Side-chain preferences of a minibinder against a minor capsid protein

The target was a minor capsid protein, possibly represented here by a single domain. Its binding site lay across a face of beta strands and the adjoining loops.

Target sequence: MSLAARKFVNDLLVNEFPVRYPVAWENAAFTPPADGSIWLKYDYTEVDTVTYGLSRKCKYYVGMVQISVFFSPGTGIDKPRQIANQLAESIVDGTMLDSGTIYESGVVNPVIKSKSGWFIPVRFYVRLD

Starting minibinder, 63 residues: SIKEEIKYLKRLLKALQKGEKESIEKLAKGEDEDDGGLQGINFQISFQIHVTKMKIRELERQQ

This is the structural model for those sequences.
């Protein structure tokens, strides 16, 4: 179920971006770049949902993906915001996944200043079969 | 009734949106809870706002 969303994000990053940013995928070993350069983090959550239709009690999942654009404090914000905006623009409502669809277009959220790094969250929602 | 359930969910949505705004403001200031606690709360509130909106939309279609 979450595999379709992760594959979509990976394909997006490979095909739509000229720069290949390091990505912290869920439950995978990752070390942020030592030079403080930009890196990304993928987070996903979902709930089961029941729908009625021809089959009755057909199940689908509603999920949310967050792609976090991490950057070092004091290095400026123009490039991180450009990356976040490009991600959001590339995530289009109604896009078909291997199983399921993107339900709403990507949305850029306000900067989060954490001790592990400052980041800009980009969020989108999926309906997976 | 469907109308009363919609009214309840809209009230819940407003409460979630208030919580989201508060968490965003604290996280933007670098509050210490961002060792995972407040970030996690913000992440889940954002998702619950979406789920609640979907539920409201579905019930409105049934009217």
């Amino acid at each position: 179920m979450s595999l379709a969303a992760r594959k979509f994000v990976n394909d997006l990053l490979v095909n739509e971006f000229p720069v290949r940013y390091p990505v912290a995928w869920e439950n995978a070993a990752f070390t942020p770049p030592a030079d403080g350069s930009i890196w990304l983090k993928y987070d996903y959550t979902e709930v089961d949902t029941v729908t009625y239709g021809l089959s009755r009690k057909c199940k689908y999942y509603v999920g949310m993906v967050q792609i976090s654009v991490f950057f070092s404090p004091g290095t400026g914000i123009d490039k991180p915001r450009q990356i976040a905006n490009q991600l959001a623009e590339s995530i289009v409502d109604g896009t078909m996944l291997d199983s399921g669809t993107i339900y709403e277009s990507g949305v850029v959220n306000p900067v989060i200043k954490s001790k592990s790094g400052w980041f800009i969250p980009v969020r989108f929602y999926v309906r997976l079969d | 009734s469907i109308k009363e359930e919609i009214k309840y969910l809209k009230r819940l949505l407003k409460a979630l949106q208030k919580g989201e705004k508060e968490s965003i403001e604290k996280l933007a200031k670098g509050e210490d809870e961002d060792d995972g606690g407040l970030q996690g709360i913000n992440f889940q509130i954002s998702f619950q706002i979406h789920v609640t909106k979907m539920k409201i939309r579905e019930l409105e279609r049934q009217q």

All structures and outcomes described here came from modelling, and none was checked in the laboratory.

In the starting model, the binder's second helix lay along the strands, near target T45, V62, M64 and R123, while its first helix met target P110, I112 and K113. Each mutant was made from the best design so far, called the current lead, and compared with it. All substitutions were in the binder.

The first mutant was D34N+S46N+H50S. Loop residue D34 had no steady partner, S46 touched target M64 and hydrogen-bonded to R123 and Y125, and H50 rested against target Y103, E104 and Y125. The combination was predicted to be severely damaging. No reliable binding pose emerged, perhaps because two contact points on adjacent helical turns changed together, though no single substitution could be blamed.

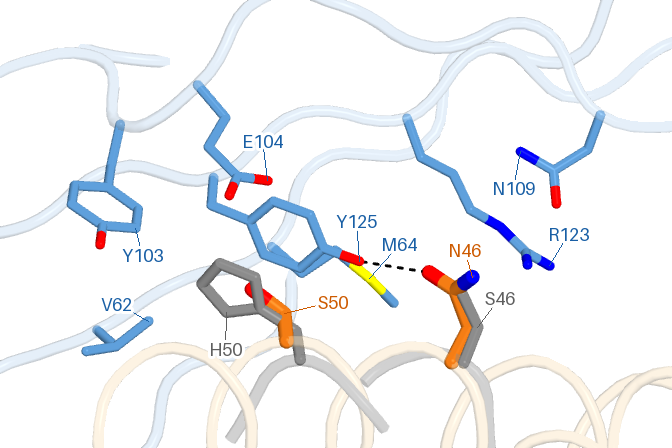
S46N and H50S near target M64, Y103, E104, R123 and Y125, with old side chains in gray, new ones in orange and target residues in blue. Throughout, dashed lines are the polar contacts of just the one model drawn; a bond that most other predictions lack is treated as absent in the text.

F47Q replaced a second-helix ring that lay over target T45, E46, V47, V62, G63 and M64. It was expected to hurt greatly, and the binder could not be placed with confidence. Glycine, as at target G63, leaves room on a strand's surface, and a polar amide probably covered this largely nonpolar hollow poorly.

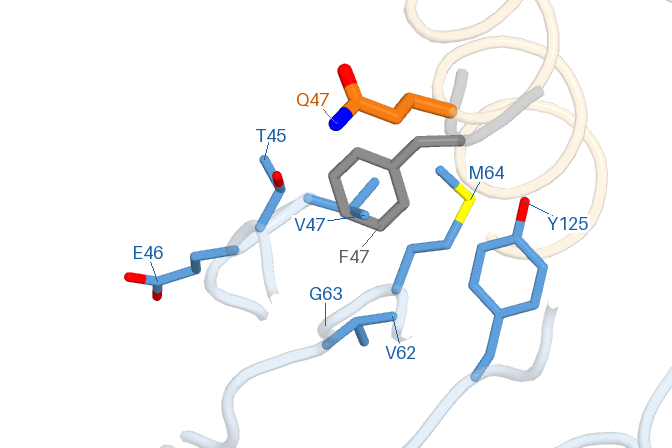
F47Q beside target T45, V47, V62, G63 and M64.

Q39N+N42G+S46L altered the second helix, where Q39 touched target I112 and F119, N42 hydrogen-bonded to target R123, and S46 met target M64, R123 and Y125. Heavy damage was predicted, with no dependable pose. A shorter reach at 39, a more flexible backbone at 42 or crowding at 46 could each have contributed.

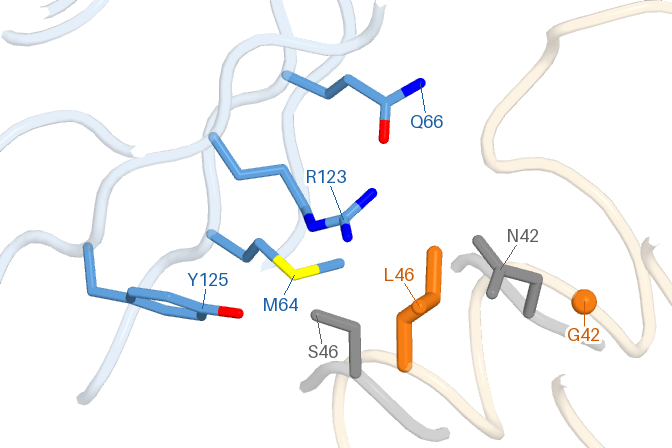
S46L and N42G with target M64, Q66, R123 and Y125.

In D32P+Q39R+F47W, the original D32 had no lasting contact, Q39 lay against target I112 and F119, and F47 covered the hollow at target G63. This mutant was expected to hurt badly. Its placement was uncertain, and the effects of a stiffer loop, an added positive charge and a larger ring could not be separated.

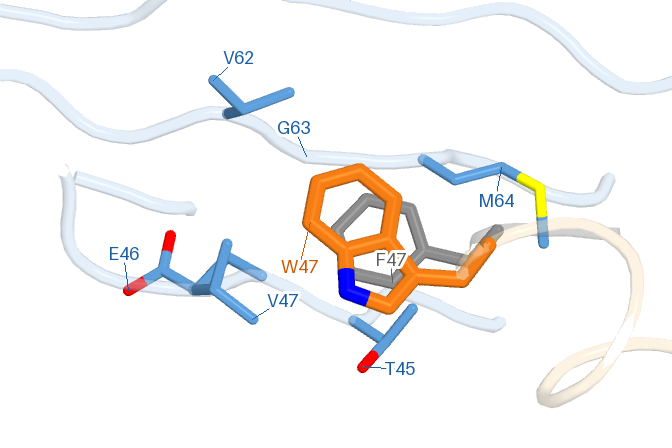
F47W overlaid on the earlier design's pose, with target T45, V47, V62 and M64.

M54Y changed a residue farther along the second helix that touched only target V62. It was predicted to be advantageous, and the mutant became the current lead. The tyrosine kept that contact, reached target L54, Y60 and Y103, and hydrogen-bonded to Y60. Its broad ring and polar tip plausibly suited this partly aromatic patch.

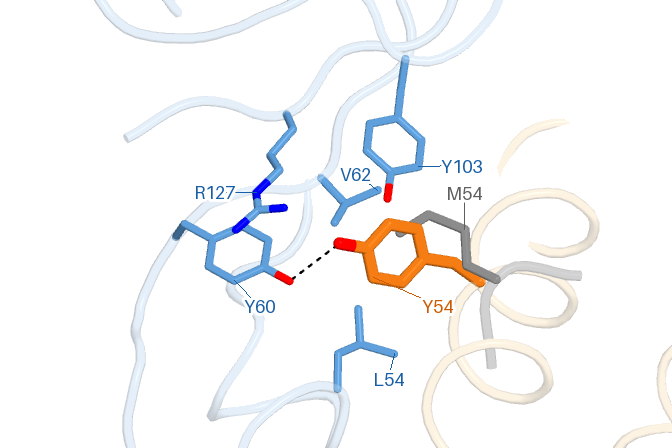
M54Y among target L54, Y60, V62 and Y103.

S46V replaced a serine that, in the current lead, touched target M64 and R123 and hydrogen-bonded to Y125. It was expected to help greatly and was carried forward with Y54. Valine gave up the hydrogen bond but kept both packing partners, probably fitting the methionine and the arginine's hydrocarbon stem better. Elsewhere, binder L27 and D35 gained contacts with target S114, and binder A28 took over from L27 in a backbone hydrogen bond to target K113. Binder I24 lost target P110, and binder N42 lost its bond to target R123.

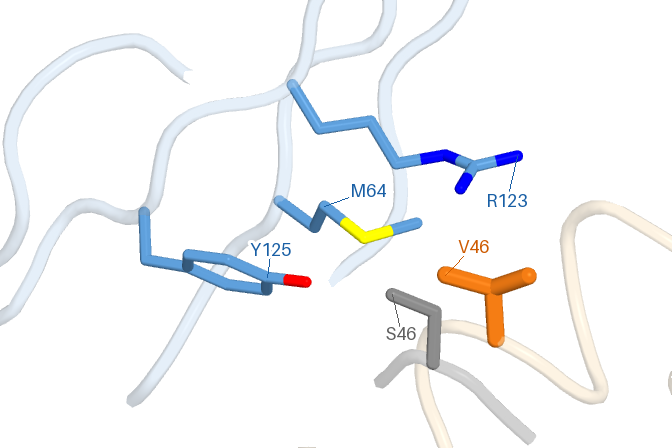
S46V next to target M64, R123 and Y125.

F47E put an acid in place of the ring spanning target T45 to V47 and V62 to M64. The change was predicted to be highly damaging and left no trustworthy pose. Burying a carboxylate there would likely be costly, particularly near target E46.

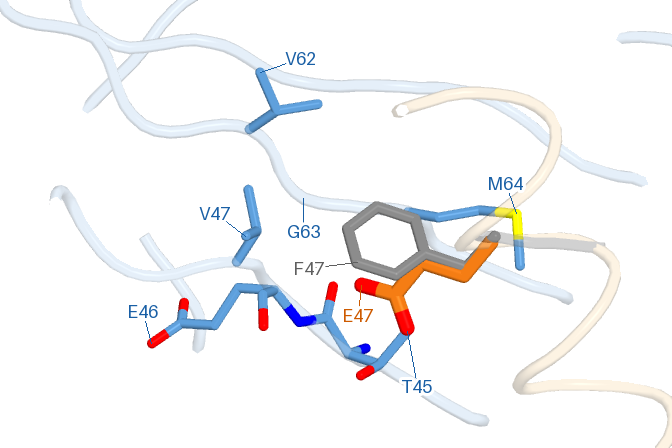
F47E superimposed on the earlier design's pose, with target T45, E46, V47 and M64.

D32L changed a loop residue that only grazed target K115. It was expected to hurt substantially. The leucine found no steady partner and the binder shifted: its E33 and D34 engaged target K115 and S114, respectively, while L27 lost target I112 and S114, and D35 lost its bond to S114. The aspartate may have helped position the acidic loop beside the target's lysine.

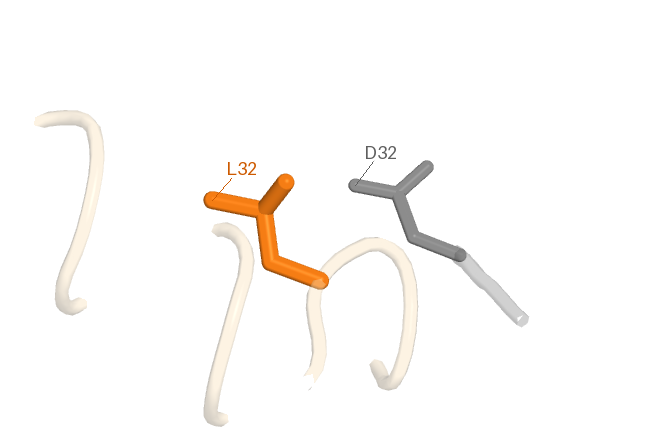
D32L with the old binder laid onto the new pose and no target residue near enough to draw.

E20M, in the first helix, replaced a glutamate at the fringe of target R123. It was predicted to be tolerated, with essentially no change, so the current lead stayed. Methionine made no persistent contact, consistent with a peripheral position.

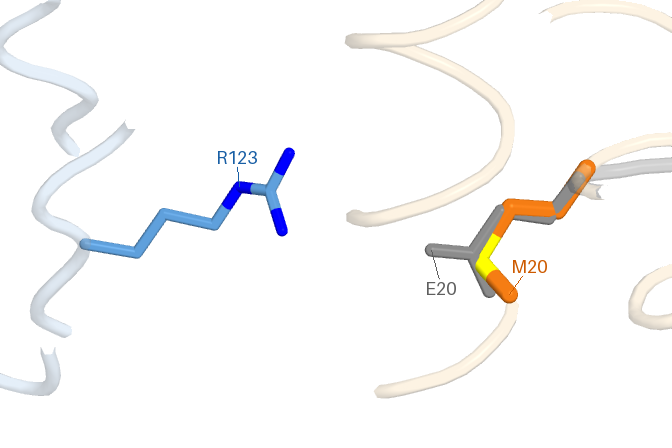
E20M and target R123.

G30I+F43Y+R57V came next. G30 and R57 only brushed target K115 and E104, respectively, whereas F43 lay on target D43, Y44, T45, M64 and Q66. Together the substitutions were predicted to be very damaging, and no convincing pose formed. The added hydroxyl, a less flexible loop or valine's weaker helix preference might have been responsible.

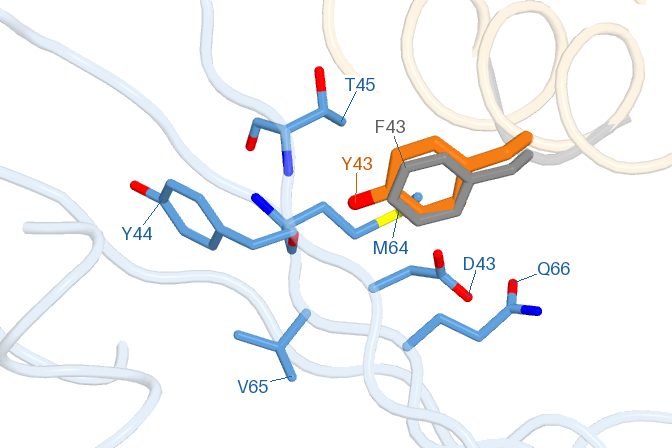
F43Y overlaid on the earlier design's pose, with target D43, Y44, T45, M64 and Q66.

N42G removed a side chain by then in only marginal contact with target I112 and R123. It was expected to hurt severely. Glycine had no steady partner, and binder D35 lost contacts with target S114 and K115. Since glycine tends to destabilize helices, the cost may have come from loosening the start of the second helix.

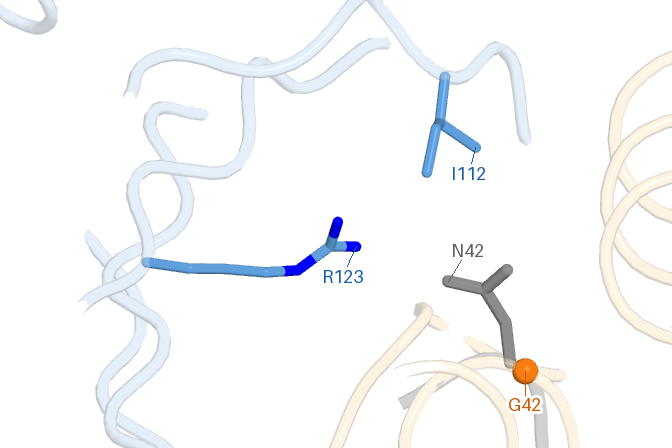
N42G near target I112 and R123.

F47K placed a positive charge where the ring covered target V47, V62, G63 and their neighbours. Major damage was predicted, and the binder's position was unresolved. Because glutamate and glutamine had fared similarly, the likely problem was the loss of a flat nonpolar surface, whatever the charge.

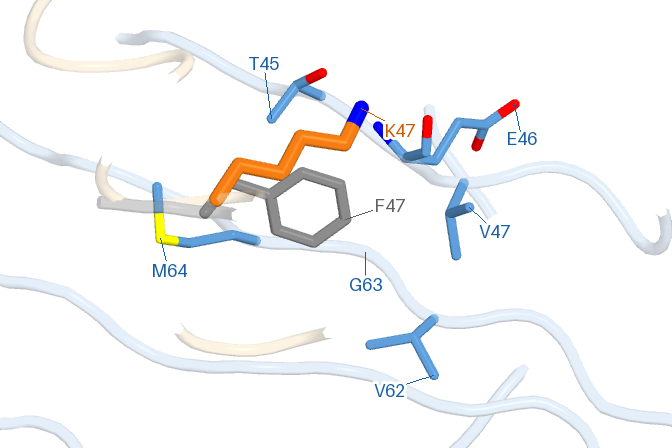
F47K laid onto the earlier design's pose, with target E46, V47, V62 and G63.

L27D+F47I+L59H spanned the interface: L27 touched target I112 and S114, F47 occupied the central hollow, and L59 touched target L54. The set was expected to hurt greatly and gave no credible pose. Hydrophobic packing was probably weakened in several places, leaving isoleucine's own effect unknown.

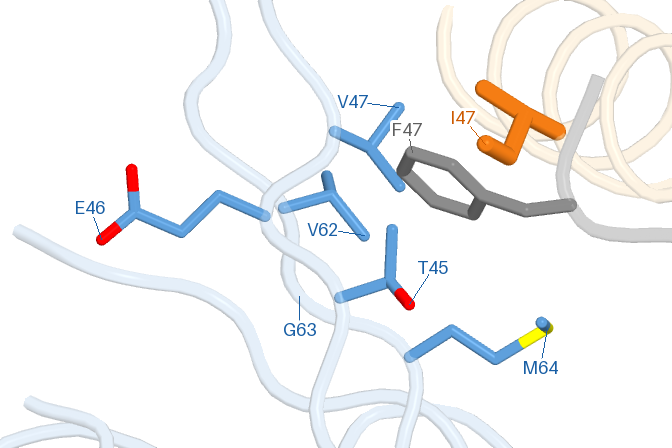
F47I with target T45, V47, V62, G63 and M64.

V46W enlarged the residue nestled against target M64 and R123. It was predicted to be strongly damaging. No reliable pose was found, suggesting that an indole was too bulky where the helix ran close to the sheet.

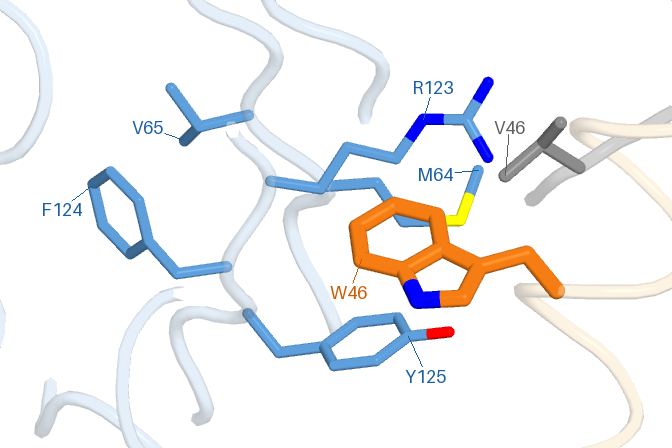
V46W beside target M64, R123 and Y125.

G36Y+Y54M+Q62M altered both ends of the second helix. G36 had no steady partner, Y54 by then rested only on target Y60, and Q62 skimmed target L54. The combination was expected to help and became the current lead, retaining V46. Y36 lay against target W39, K41 and S116, M54 returned to target V62, and M62 met target Y52. The wider coverage may explain the gain, but the share of each substitution, including the reversal at 54, was not isolated.

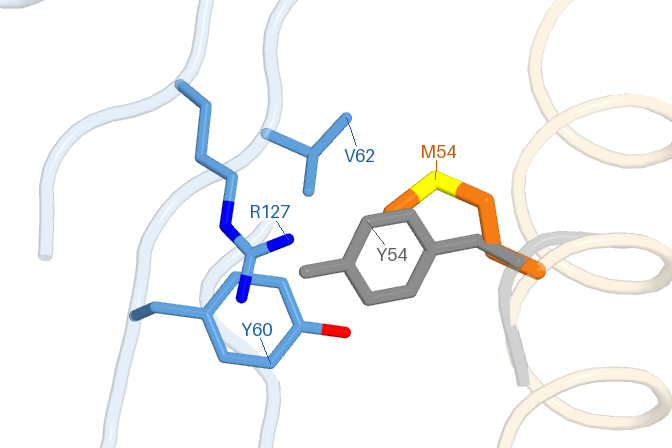
Y54M with target Y60, V62 and R127.

Y36D exchanged the ring touching target W39, K41 and S116 for a small acid. It was predicted to be neutral and was not carried forward. Aspartate made only glancing contact with target K41 and S116, while binder Q39 traded a hydrogen bond to target S114 for one to K41. The aromatic packing thus seemed dispensable, perhaps offset by attraction to the lysine.

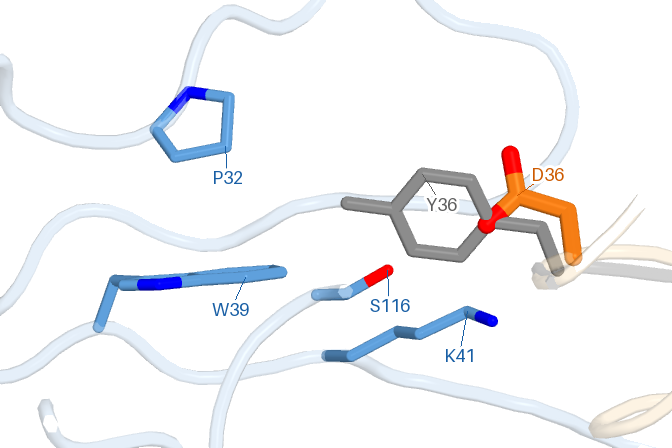
Y36D near target P32, W39, K41 and S116.

In F43H+K55H+E58I, the original F43 covered target D43, Y44, T45, M64 and Q66, while K55 lightly touched target T49 and E58 brushed target V50, T51 and Y60. The mutant was expected to hurt. H43 kept target D43 and M64 and hydrogen-bonded to T45, H55 grazed target T49 and V50, and I58 settled against target Y60. Binder Q44 lost its packing against target T45. A more polar residue at 43 was one possible cause, although the other substitutions could also have mattered.

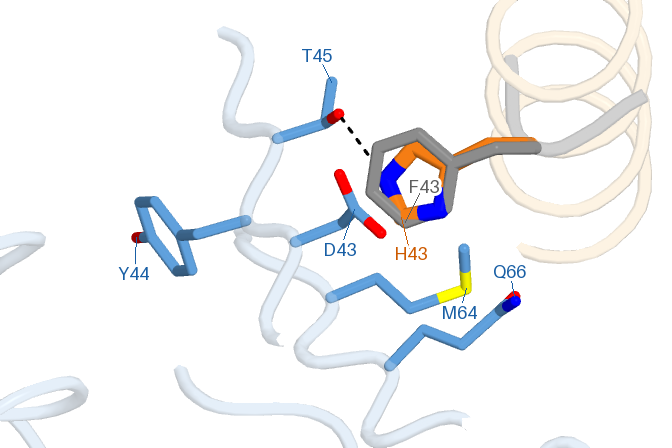
F43H among target D43, Y44, T45, M64 and Q66.

F47L substituted a smaller hydrophobic group for the ring over target T45 to V47 and V62 to M64. It was predicted to be highly damaging. Leucine retained target T45, E46, V47 and M64 but missed V62 and G63, and binder D32 lost a backbone hydrogen bond to target K115. Hydrophobicity alone apparently could not replace the ring's reach and flat shape.

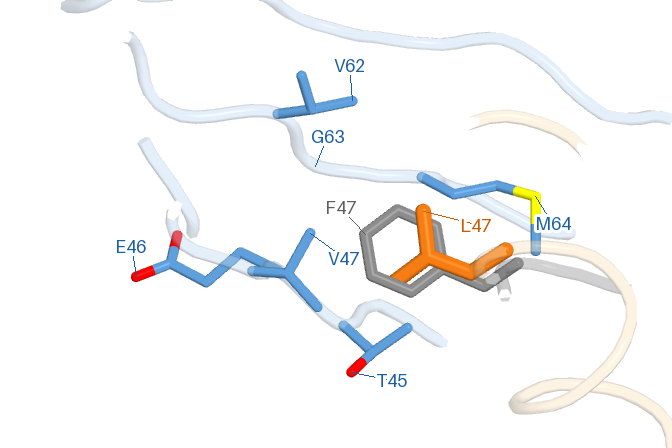
F47L with target T45, E46, V47, V62, G63 and M64.

F43L made the same exchange one turn earlier, over target D43, Y44, T45, M64 and Q66. It was predicted to be tolerated without improving on the current lead. Leucine kept all those partners except Y44, although binder Q44 lost its packing against target T45. This patch seemed to accept nonpolar bulk without requiring a ring.

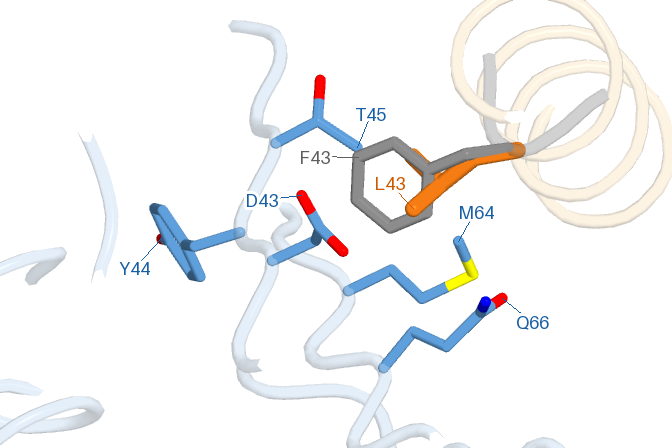
F43L with target D43, Y44, T45, M64 and Q66.

The best design overall differed from the start by G36Y+S46V+Q62M, with methionine restored at 54. It was predicted to be far better than the starting binder, and its interface was modelled with confidence.

Final sequence: SIKEEIKYLKRLLKALQKGEKESIEKLAKGEDEDDYGLQGINFQIVFQIHVTKMKIRELERMQ

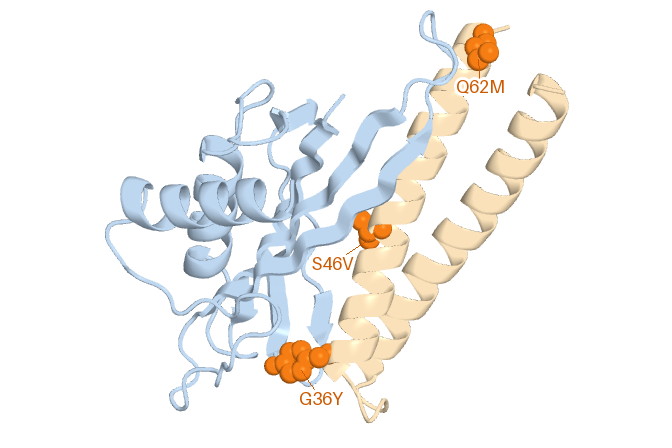
The whole final complex, with the target in pale blue, the binder in pale orange and side chains differing from the start as orange spheres.

The predictions favored a helix presenting binder positions 43, 46 and 47 to the sheet around target M64. Position 47 called for phenylalanine, reaching across to target V62 and G63. Position 46 did best with compact, nonpolar valine, and 43 accepted phenylalanine or leucine. Farther along, binder H50, V51 and M54 met target Y125, V47 and V62, respectively, and binder L59 and M62 met target Y52. There was some latitude at binder 54, where both methionine and tyrosine appeared in leads, and at 36, where tyrosine and aspartate were comparable.

Along target I112 to S116, the favored designs kept binder L27 for packing, D32 and D35 as acids beside target K115, and Q39 for hydrogen bonding. The predictions argued against leucine or polar and charged residues at binder 47, tryptophan at 46, glycine at 42 and leucine at 32. The last two suggested caution even at positions whose side chains hardly reached the target.